How does a small protein cover a surface where oily side chains sit among acids, bases and amides? Burying nonpolar groups is favorable, but polar groups that lose their surrounding water need new partners. This is the problem posed by a largely helical site on a GNAT family N-acetyltransferase from Thermomonosporaceae. All structures and binding outcomes here are computed, and none comes from an experiment.

The target sequence, possibly a single domain of the enzyme: MAVPARAVPGRTSARQTGRRSVREFVPADFVVPTLVAGPRFQIRPITVHDVVKDYGAVIGSLERLRGRFGPEWGWPDTEFTFEQALIDVAWLQKEGQLRRSFSYVVTSPDDEQQYGRIHVAPSDDPGADACVVFWVRDDQAGTSLERELGDFVEEWVTTAWPFEAVRFPGRDEG

The starting minibinder, 68 residues long: LDFPEKLTGEDLVKLLEAYYENPDDVDEIDEKISKNFIELRKNFGKFSPEEQSAFKKLVIIIIYHEQQ

The predicted pose of the binder on its target:
């Protein structure tokens, strides 16, 4: 699981600084994006049908993903199995259906390849509404595609989602 | 269901047993597991084989229930 889906039952309380009487991660009338086209990629909700490509992306990227996400999330596991990938993806899909957090695959425009994932989840920072993390598979790391994706995701979340303050861990430092 | 707010691996085995005793509790079990999922998933590798099995079964049960 890239960034563990966050189930935060207590984070639906009203915010003190705004006049949102929000009891949920996103407003009930917010229409969650289901297909977003970028310059060289497509973004759509992750489902169990993505598990083969997702497992391949994770397995092919273990050292880098573990270095980045292992300390805080314990993911990917040292012996990351297909069964674990299926459980993770199924859980991420379920959390999106329940509007608790939203996970996306980043694909080629023709949907034939999975480049990575994006997670839009509640933030642990009381000053932020959401925490957004993305990763790409190893053969895309450090490329113009990864940089373009990161810039796109920041613009997309800032403009298309109902959040006032968003954290982008890993990009806030540069 | 009478479980601590923060769940351990041992609690997973008990939650699975509780499900088998009364499957109608699945919504409450879902809530408890979902609330603890990040921490449980993070600690998965440290769980005993029985605890790991219980975690996987509970997650599958919950996902199946939500698909109904």

Each candidate carries mutations in the binder and is compared with the template, the best design up to that point.

What does p.Phe37Val do in the binder's second helix?

Prediction: It diminishes modelled binding. Phe37 rests against the target's Met1 and Trp91, and with valine there is no reliable model of the complex. The shorter side chain probably cannot fill the ring's place, and the template stands.

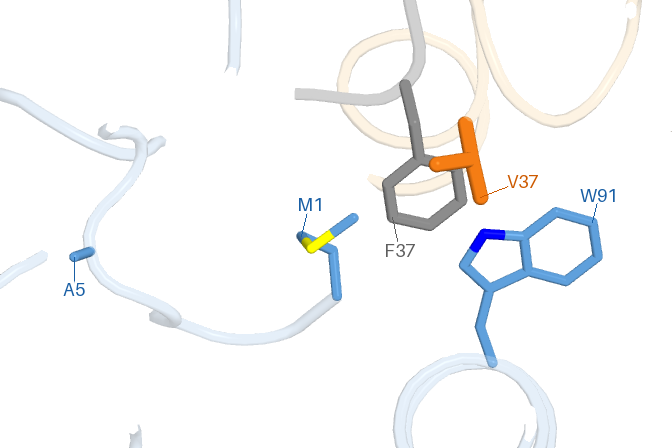
The p.Phe37Val site, with the old side chain in gray, the new one in orange, and target Met1, Ala5 and Trp91 in blue. Throughout, dashed lines are the polar contacts of just the one model drawn; the text goes by what most predictions agree on, which may be fewer bonds.

How does p.Phe37Pro fare?

Prediction: This candidate comes out behind, with its position on the target uncertain. Proline removes the ring that meets target Met1 and Trp91, and it may also distort helix 2 because it cannot donate a backbone hydrogen bond.

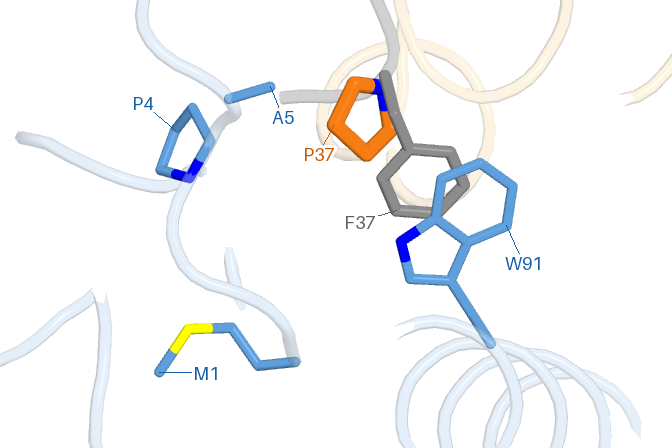
The p.Phe37Pro site with target Met1, Pro4, Ala5 and Trp91.

What follows from p.Lys42Arg, also in helix 2?

Prediction: Expected affinity is about the same. Lys42 only grazes the target loop at Glu72, Trp73 and Gly74, whereas arginine hydrogen-bonds to the Glu72 backbone. Binder Arg41 also settles against target Asp88. A bond at the rim may do little more than replace one to water, and lysine stays.

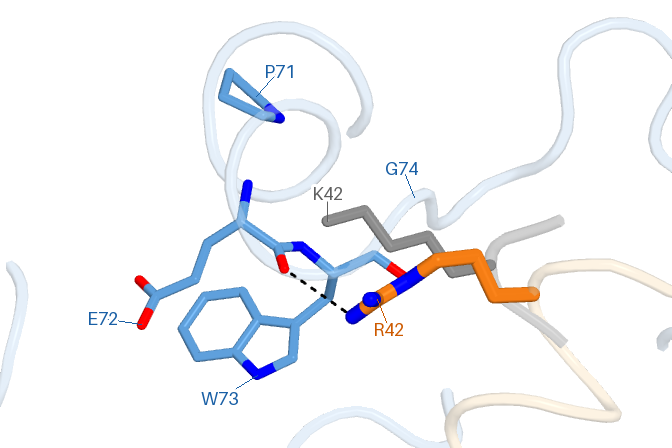
The p.Lys42Arg site beside target Pro71, Glu72, Trp73 and Gly74.

What is the effect of p.Ile33Met/p.Phe37Glu?

Prediction: The pair is predicted to diminish binding. Both original helix 2 residues lean on target Trp91, and no dependable arrangement emerges once they are replaced. A carboxylate in that nonpolar patch is a plausible cause, but its effect cannot be separated from methionine's.

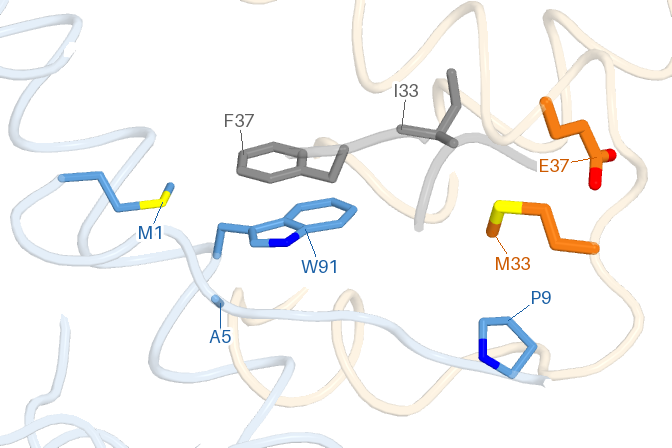
The p.Ile33Met/p.Phe37Glu candidate laid onto the template's pose, with target Met1, Ala5, Pro9 and Trp91.

How does p.Glu66Ala, in helix 3, compare?

Prediction: Computed affinity is higher, and this candidate becomes the template. Glu66 lies against target Leu98, while alanine touches both Leu98 and Lys94. Binder Ser34 loses its hydrogen bond to that lysine. A methyl group likely suits the leucine and the lysine's hydrocarbon stem better than a charge does.

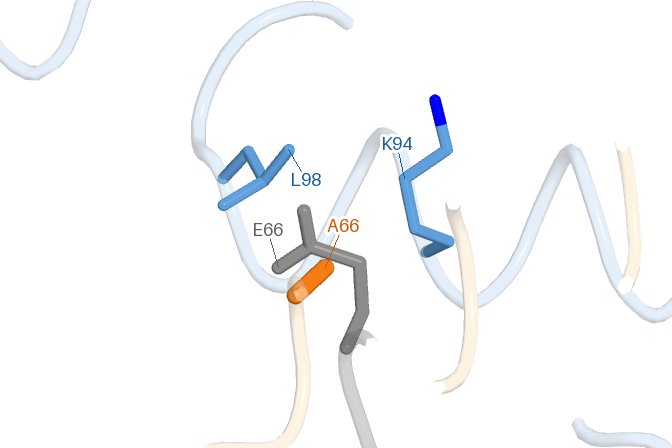
The p.Glu66Ala site with target Lys94 and Leu98.

What happens with p.Arg41Lys in helix 2?

Prediction: It comes out behind the template. Arg41 forms salt bridges with target Asp77 and Asp88 and lies along Gln84, but lysine keeps only the Asp88 bridge. Binder Phe37 and Phe44 also lose touch with target Met1 and Gln84, respectively. Positive charge alone seems insufficient, perhaps because spanning the aspartates takes arginine's broad guanidinium group.

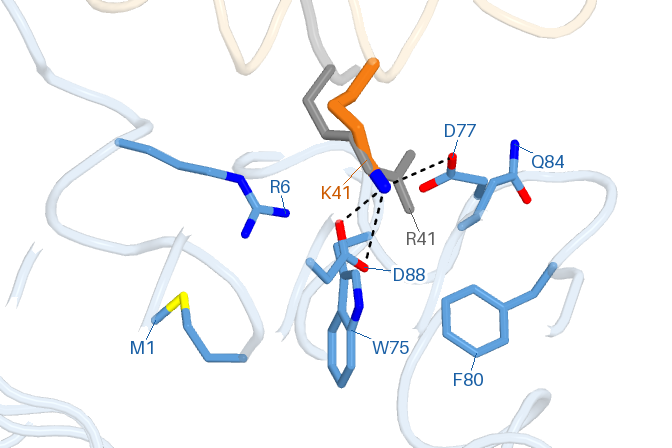
The p.Arg41Lys site with target residues including Asp77, Gln84 and Asp88.

Where does p.Phe55Ile, in helix 3, rank?

Prediction: Its predicted affinity is lower. Either side chain merely brushes target Ile87, so local contacts do not explain the result. The binder shifts, however, bringing its Asp30 near the like-charged target Glu95. Contacts with target Met1, Trp73 and Trp91 are lost as others form with Ile87 and Ala90. Phe55 may help set how the helices sit.

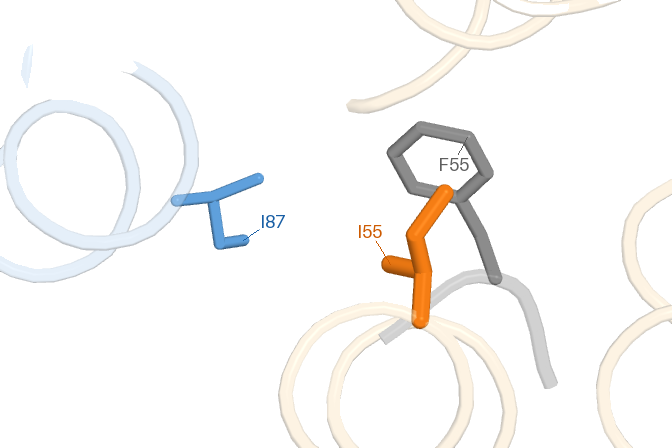
The p.Phe55Ile site with target Ile87.

What does p.Glu31Ile/p.Arg41Phe do to binding?

Prediction: These helix 2 mutations are expected to diminish it greatly. Glu31 hardly reaches target Pro9, whereas Arg41 pairs with target Asp77 and Asp88, and the candidate has no trustworthy placement. Losing the salt bridges is the likelier cause, though neither mutation is tested alone.

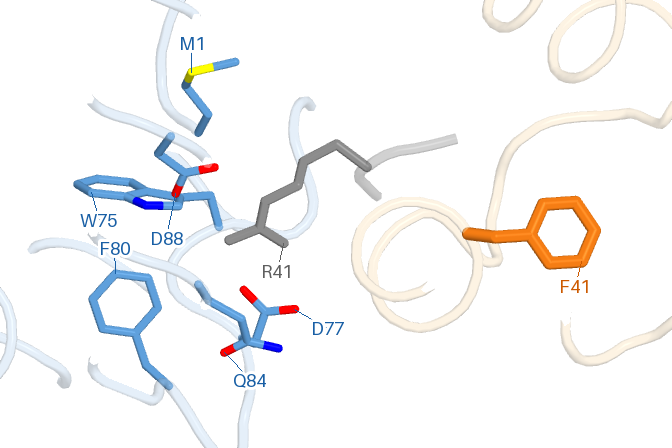
The p.Arg41Phe mutation laid onto the template's pose, with target residues including Asp77, Phe80 and Asp88.

How does the design respond to p.Asp30Leu?

Prediction: It falls far behind. In the template, Asp30 of helix 2 makes a salt bridge with target Arg100, and with leucine the model cannot seat the binder convincingly. A hydrocarbon presumably leaves that basic patch without a partner.

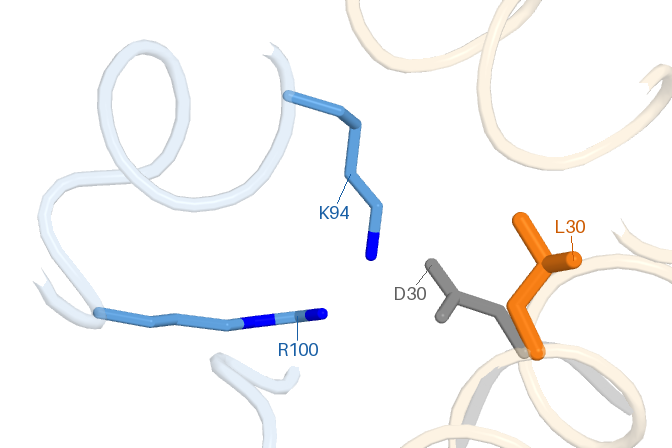
The p.Asp30Leu candidate laid onto the template's pose, with target Lys94 and Arg100.

What comes of p.Phe37Leu?

Prediction: Modelled affinity is essentially unchanged, so phenylalanine stays. Leucine gives up target Met1 but holds Trp91. The binder shifts, its Ile63 trading target Lys94 for Trp91 and its Asp30 approaching target Glu95, while contacts with target Gln84 and Ile87 lapse. An aromatic ring appears dispensable if a suitably shaped nonpolar group covers the tryptophan.

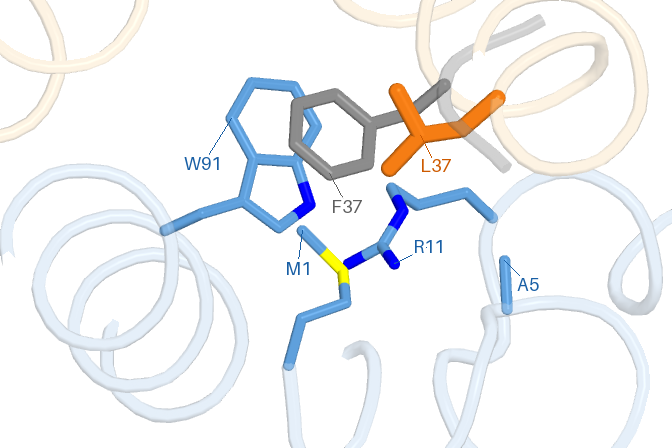
The p.Phe37Leu site with target Met1, Ala5, Arg11 and Trp91.

What is the outcome for p.Phe37Ile?

Prediction: Computed affinity is lower. Isoleucine still meets target Met1 and Trp91. Elsewhere, binder Phe44 leaves target Gln84, while binder Lys42 and Ile63 gain contacts with target Pro71 and Trp91, respectively. These changes offer no clear explanation. Like valine, isoleucine branches next to the backbone, which may fit this helical position less well than leucine's shape.

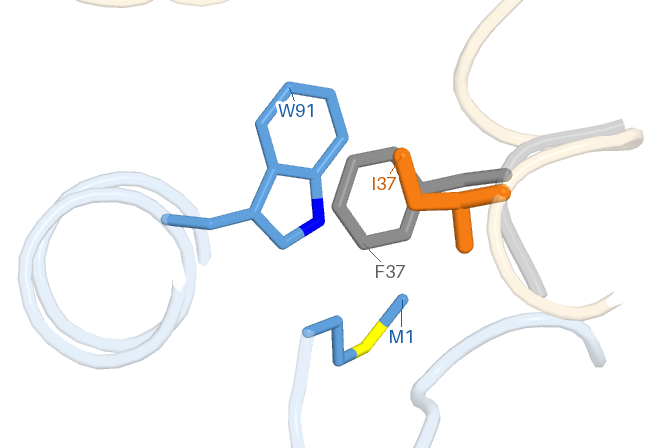
The p.Phe37Ile site with target Met1 and Trp91.

How does p.Arg41Tyr perform?

Prediction: Tyrosine is predicted to diminish binding sharply. No credible complex is found, and a neutral ring cannot reproduce arginine's salt bridges to target Asp77 and Asp88. This suggests that the acidic patch needs a countercharge, for which bulk and a hydroxyl are poor substitutes.

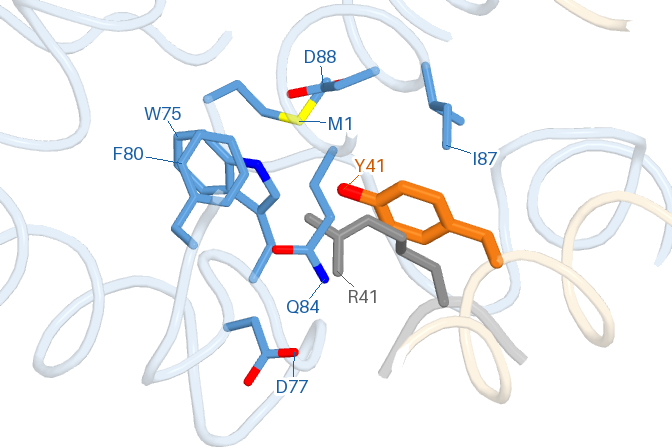
The p.Arg41Tyr site with target residues including Asp77, Gln84, Ile87 and Asp88.

What does p.Ile63Asn do in helix 3?

Prediction: It comes out far ahead and is the new template. Isoleucine rests on target Ala90 and Lys94. Asparagine stays against Ala90 and hydrogen-bonds to its backbone and to target Gln93, so the amide apparently satisfies polar groups that a hydrocarbon cannot. Binder Ser34 regains its bond to target Lys94, and binder Phe44 reaches target Glu83. The gain comes despite lost contacts with target Met1 and Trp91 and the approach of binder Asp30 to target Glu95.

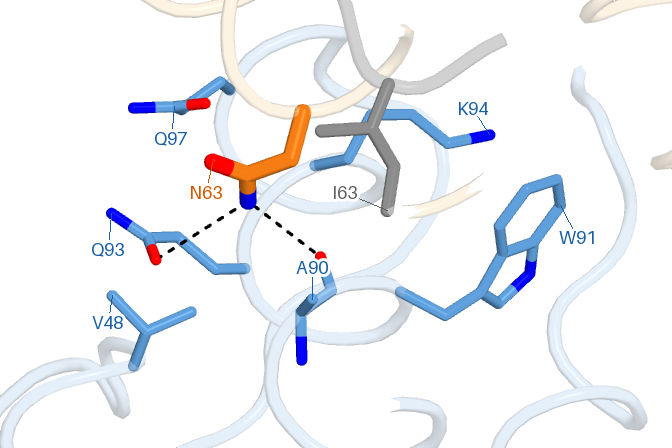
The p.Ile63Asn site with target residues including Ala90, Gln93 and Lys94.

How does p.Lys56Ile, on the same helix, fare?

Prediction: It finishes level with the template and is not carried forward. Lys56 lies against target Glu83 and Ile87 and forms a salt bridge with the glutamate. Isoleucine keeps those neighbors without the bridge, and binder Lys42 parts from target Trp73. The charge pair may be worth little, or nonpolar contact may make up for it.

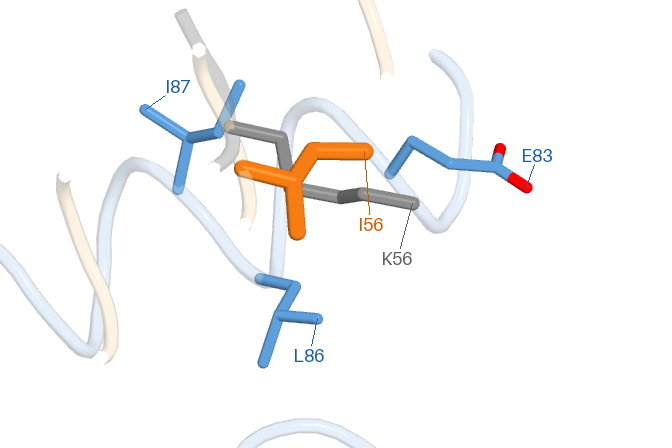
The p.Lys56Ile site with target Glu83, Leu86 and Ile87.

What is the effect of p.Phe37Ser?

Prediction: Expected affinity is much lower. Phe37 now nestles among target Ala5, Ile87 and Trp91, and serine leaves the binder's placement unresolved. It is probably both too small and too polar for these surroundings.

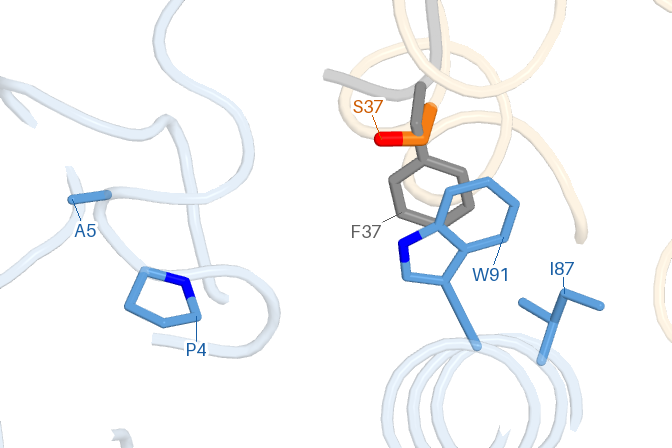
The p.Phe37Ser site with target Pro4, Ala5, Ile87 and Trp91.

Where does p.Ile38Leu/p.Arg41Asn, in helix 2, rank?

Prediction: The pair comes out behind. Ile38 only skims target Ala5, whereas leucine reaches target Pro4, Gly10 and Arg11. Asn41 hydrogen-bonds with target Gln84 and touches Ile87, but arginine's salt bridges are gone. The binder also shifts, and its Ser34 loses a bond to target Arg100. The new contacts seem not to repay the losses, although neither mutation can be blamed alone.

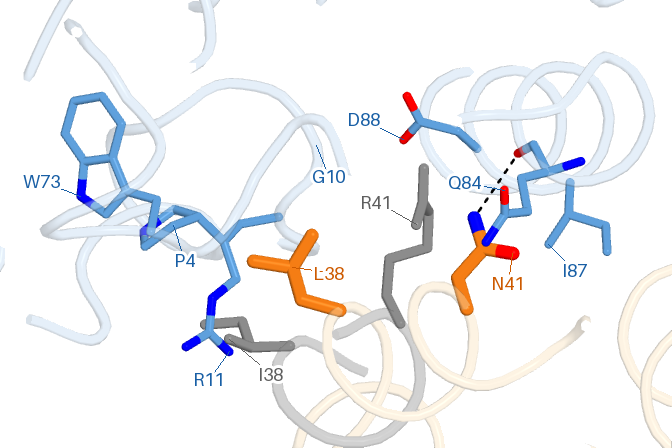
The p.Ile38Leu/p.Arg41Asn sites with target residues including Pro4, Arg11, Gln84 and Asp88.

What follows from p.Lys56Leu/p.Ile60Leu in helix 3?

Prediction: Together they are predicted to boost binding, and both enter the template. Position 56 gives up target Glu83, salt bridge included, and now lies on Leu86 as well as Ile87. Leu60 touches target Leu86, as isoleucine does. Binder Phe37 recovers target Met1, while binder Phe44 leaves target Glu83. The leucines may cover this nonpolar patch more snugly, but their separate contributions are unknown.

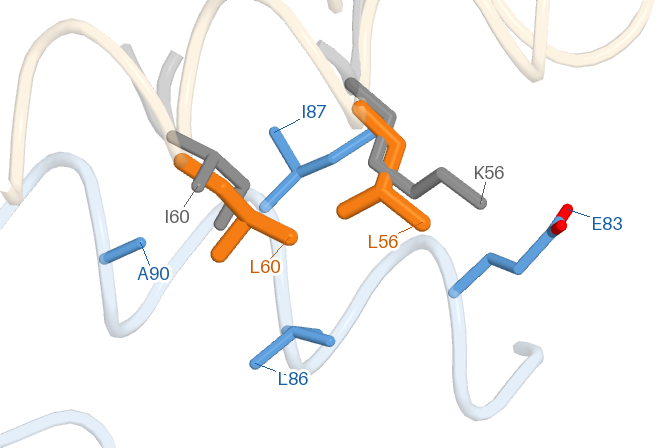
The p.Lys56Leu/p.Ile60Leu sites with target Glu83, Leu86, Ile87 and Ala90.

What happens with p.Phe37Ala?

Prediction: Modelled affinity is far lower, and the template stands. Phenylalanine contacts target Met1, Ile87 and Trp91, while alanine scarcely reaches Trp91. Binder Arg41 also loses its hold on target Asp77 and Gln84, and binder Asn63 replaces Asp30 in lying against target Lys94. Removing the ring likely leaves a gap that unsettles neighboring contacts.

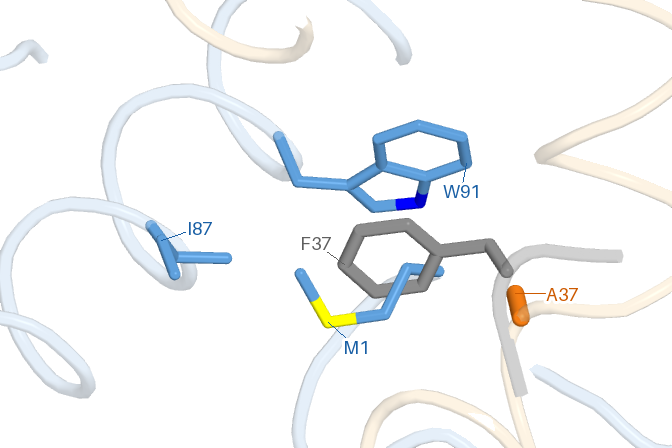
The p.Phe37Ala site with target Met1, Ile87 and Trp91.

The best design overall carries p.Lys56Leu/p.Ile60Leu/p.Ile63Asn/p.Glu66Ala. It comes out far ahead of the starting design in the prediction, and its interface is modelled with confidence.

Its sequence: LDFPEKLTGEDLVKLLEAYYENPDDVDEIDEKISKNFIELRKNFGKFSPEEQSAFLKLVLIINYHAQQ

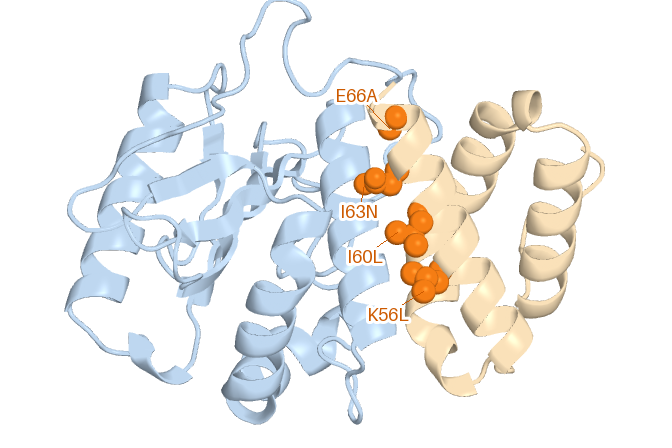
The final complex, with the target in pale blue, the binder in pale orange, and side chains that differ from the start as orange spheres.

The predictions favor a binder whose second and third helices cover the target's nonpolar stretch of Leu86, Ile87, Ala90 and Trp91. Binder Ile33, Phe37, Val59 and Ile62 surround the tryptophan, Phe44 and Phe55 adjoin the isoleucine, and the pair Leu56 and Leu60 covers the leucine. Position 37 does best with phenylalanine or leucine, and position 66 prefers alanine to glutamate.

Around this core, they favor closely matched polar groups: binder Arg41 for target Asp77 and Asp88, binder Asp30 and Ser34 for target Lys94 and Arg100, and binder Asn63 for target Gln93 and the Ala90 backbone. In the binder, they disfavor proline and small, polar or beta-branched residues at 37, leucine at 30, isoleucine at 55, and every tested replacement of Arg41, even the equally charged lysine.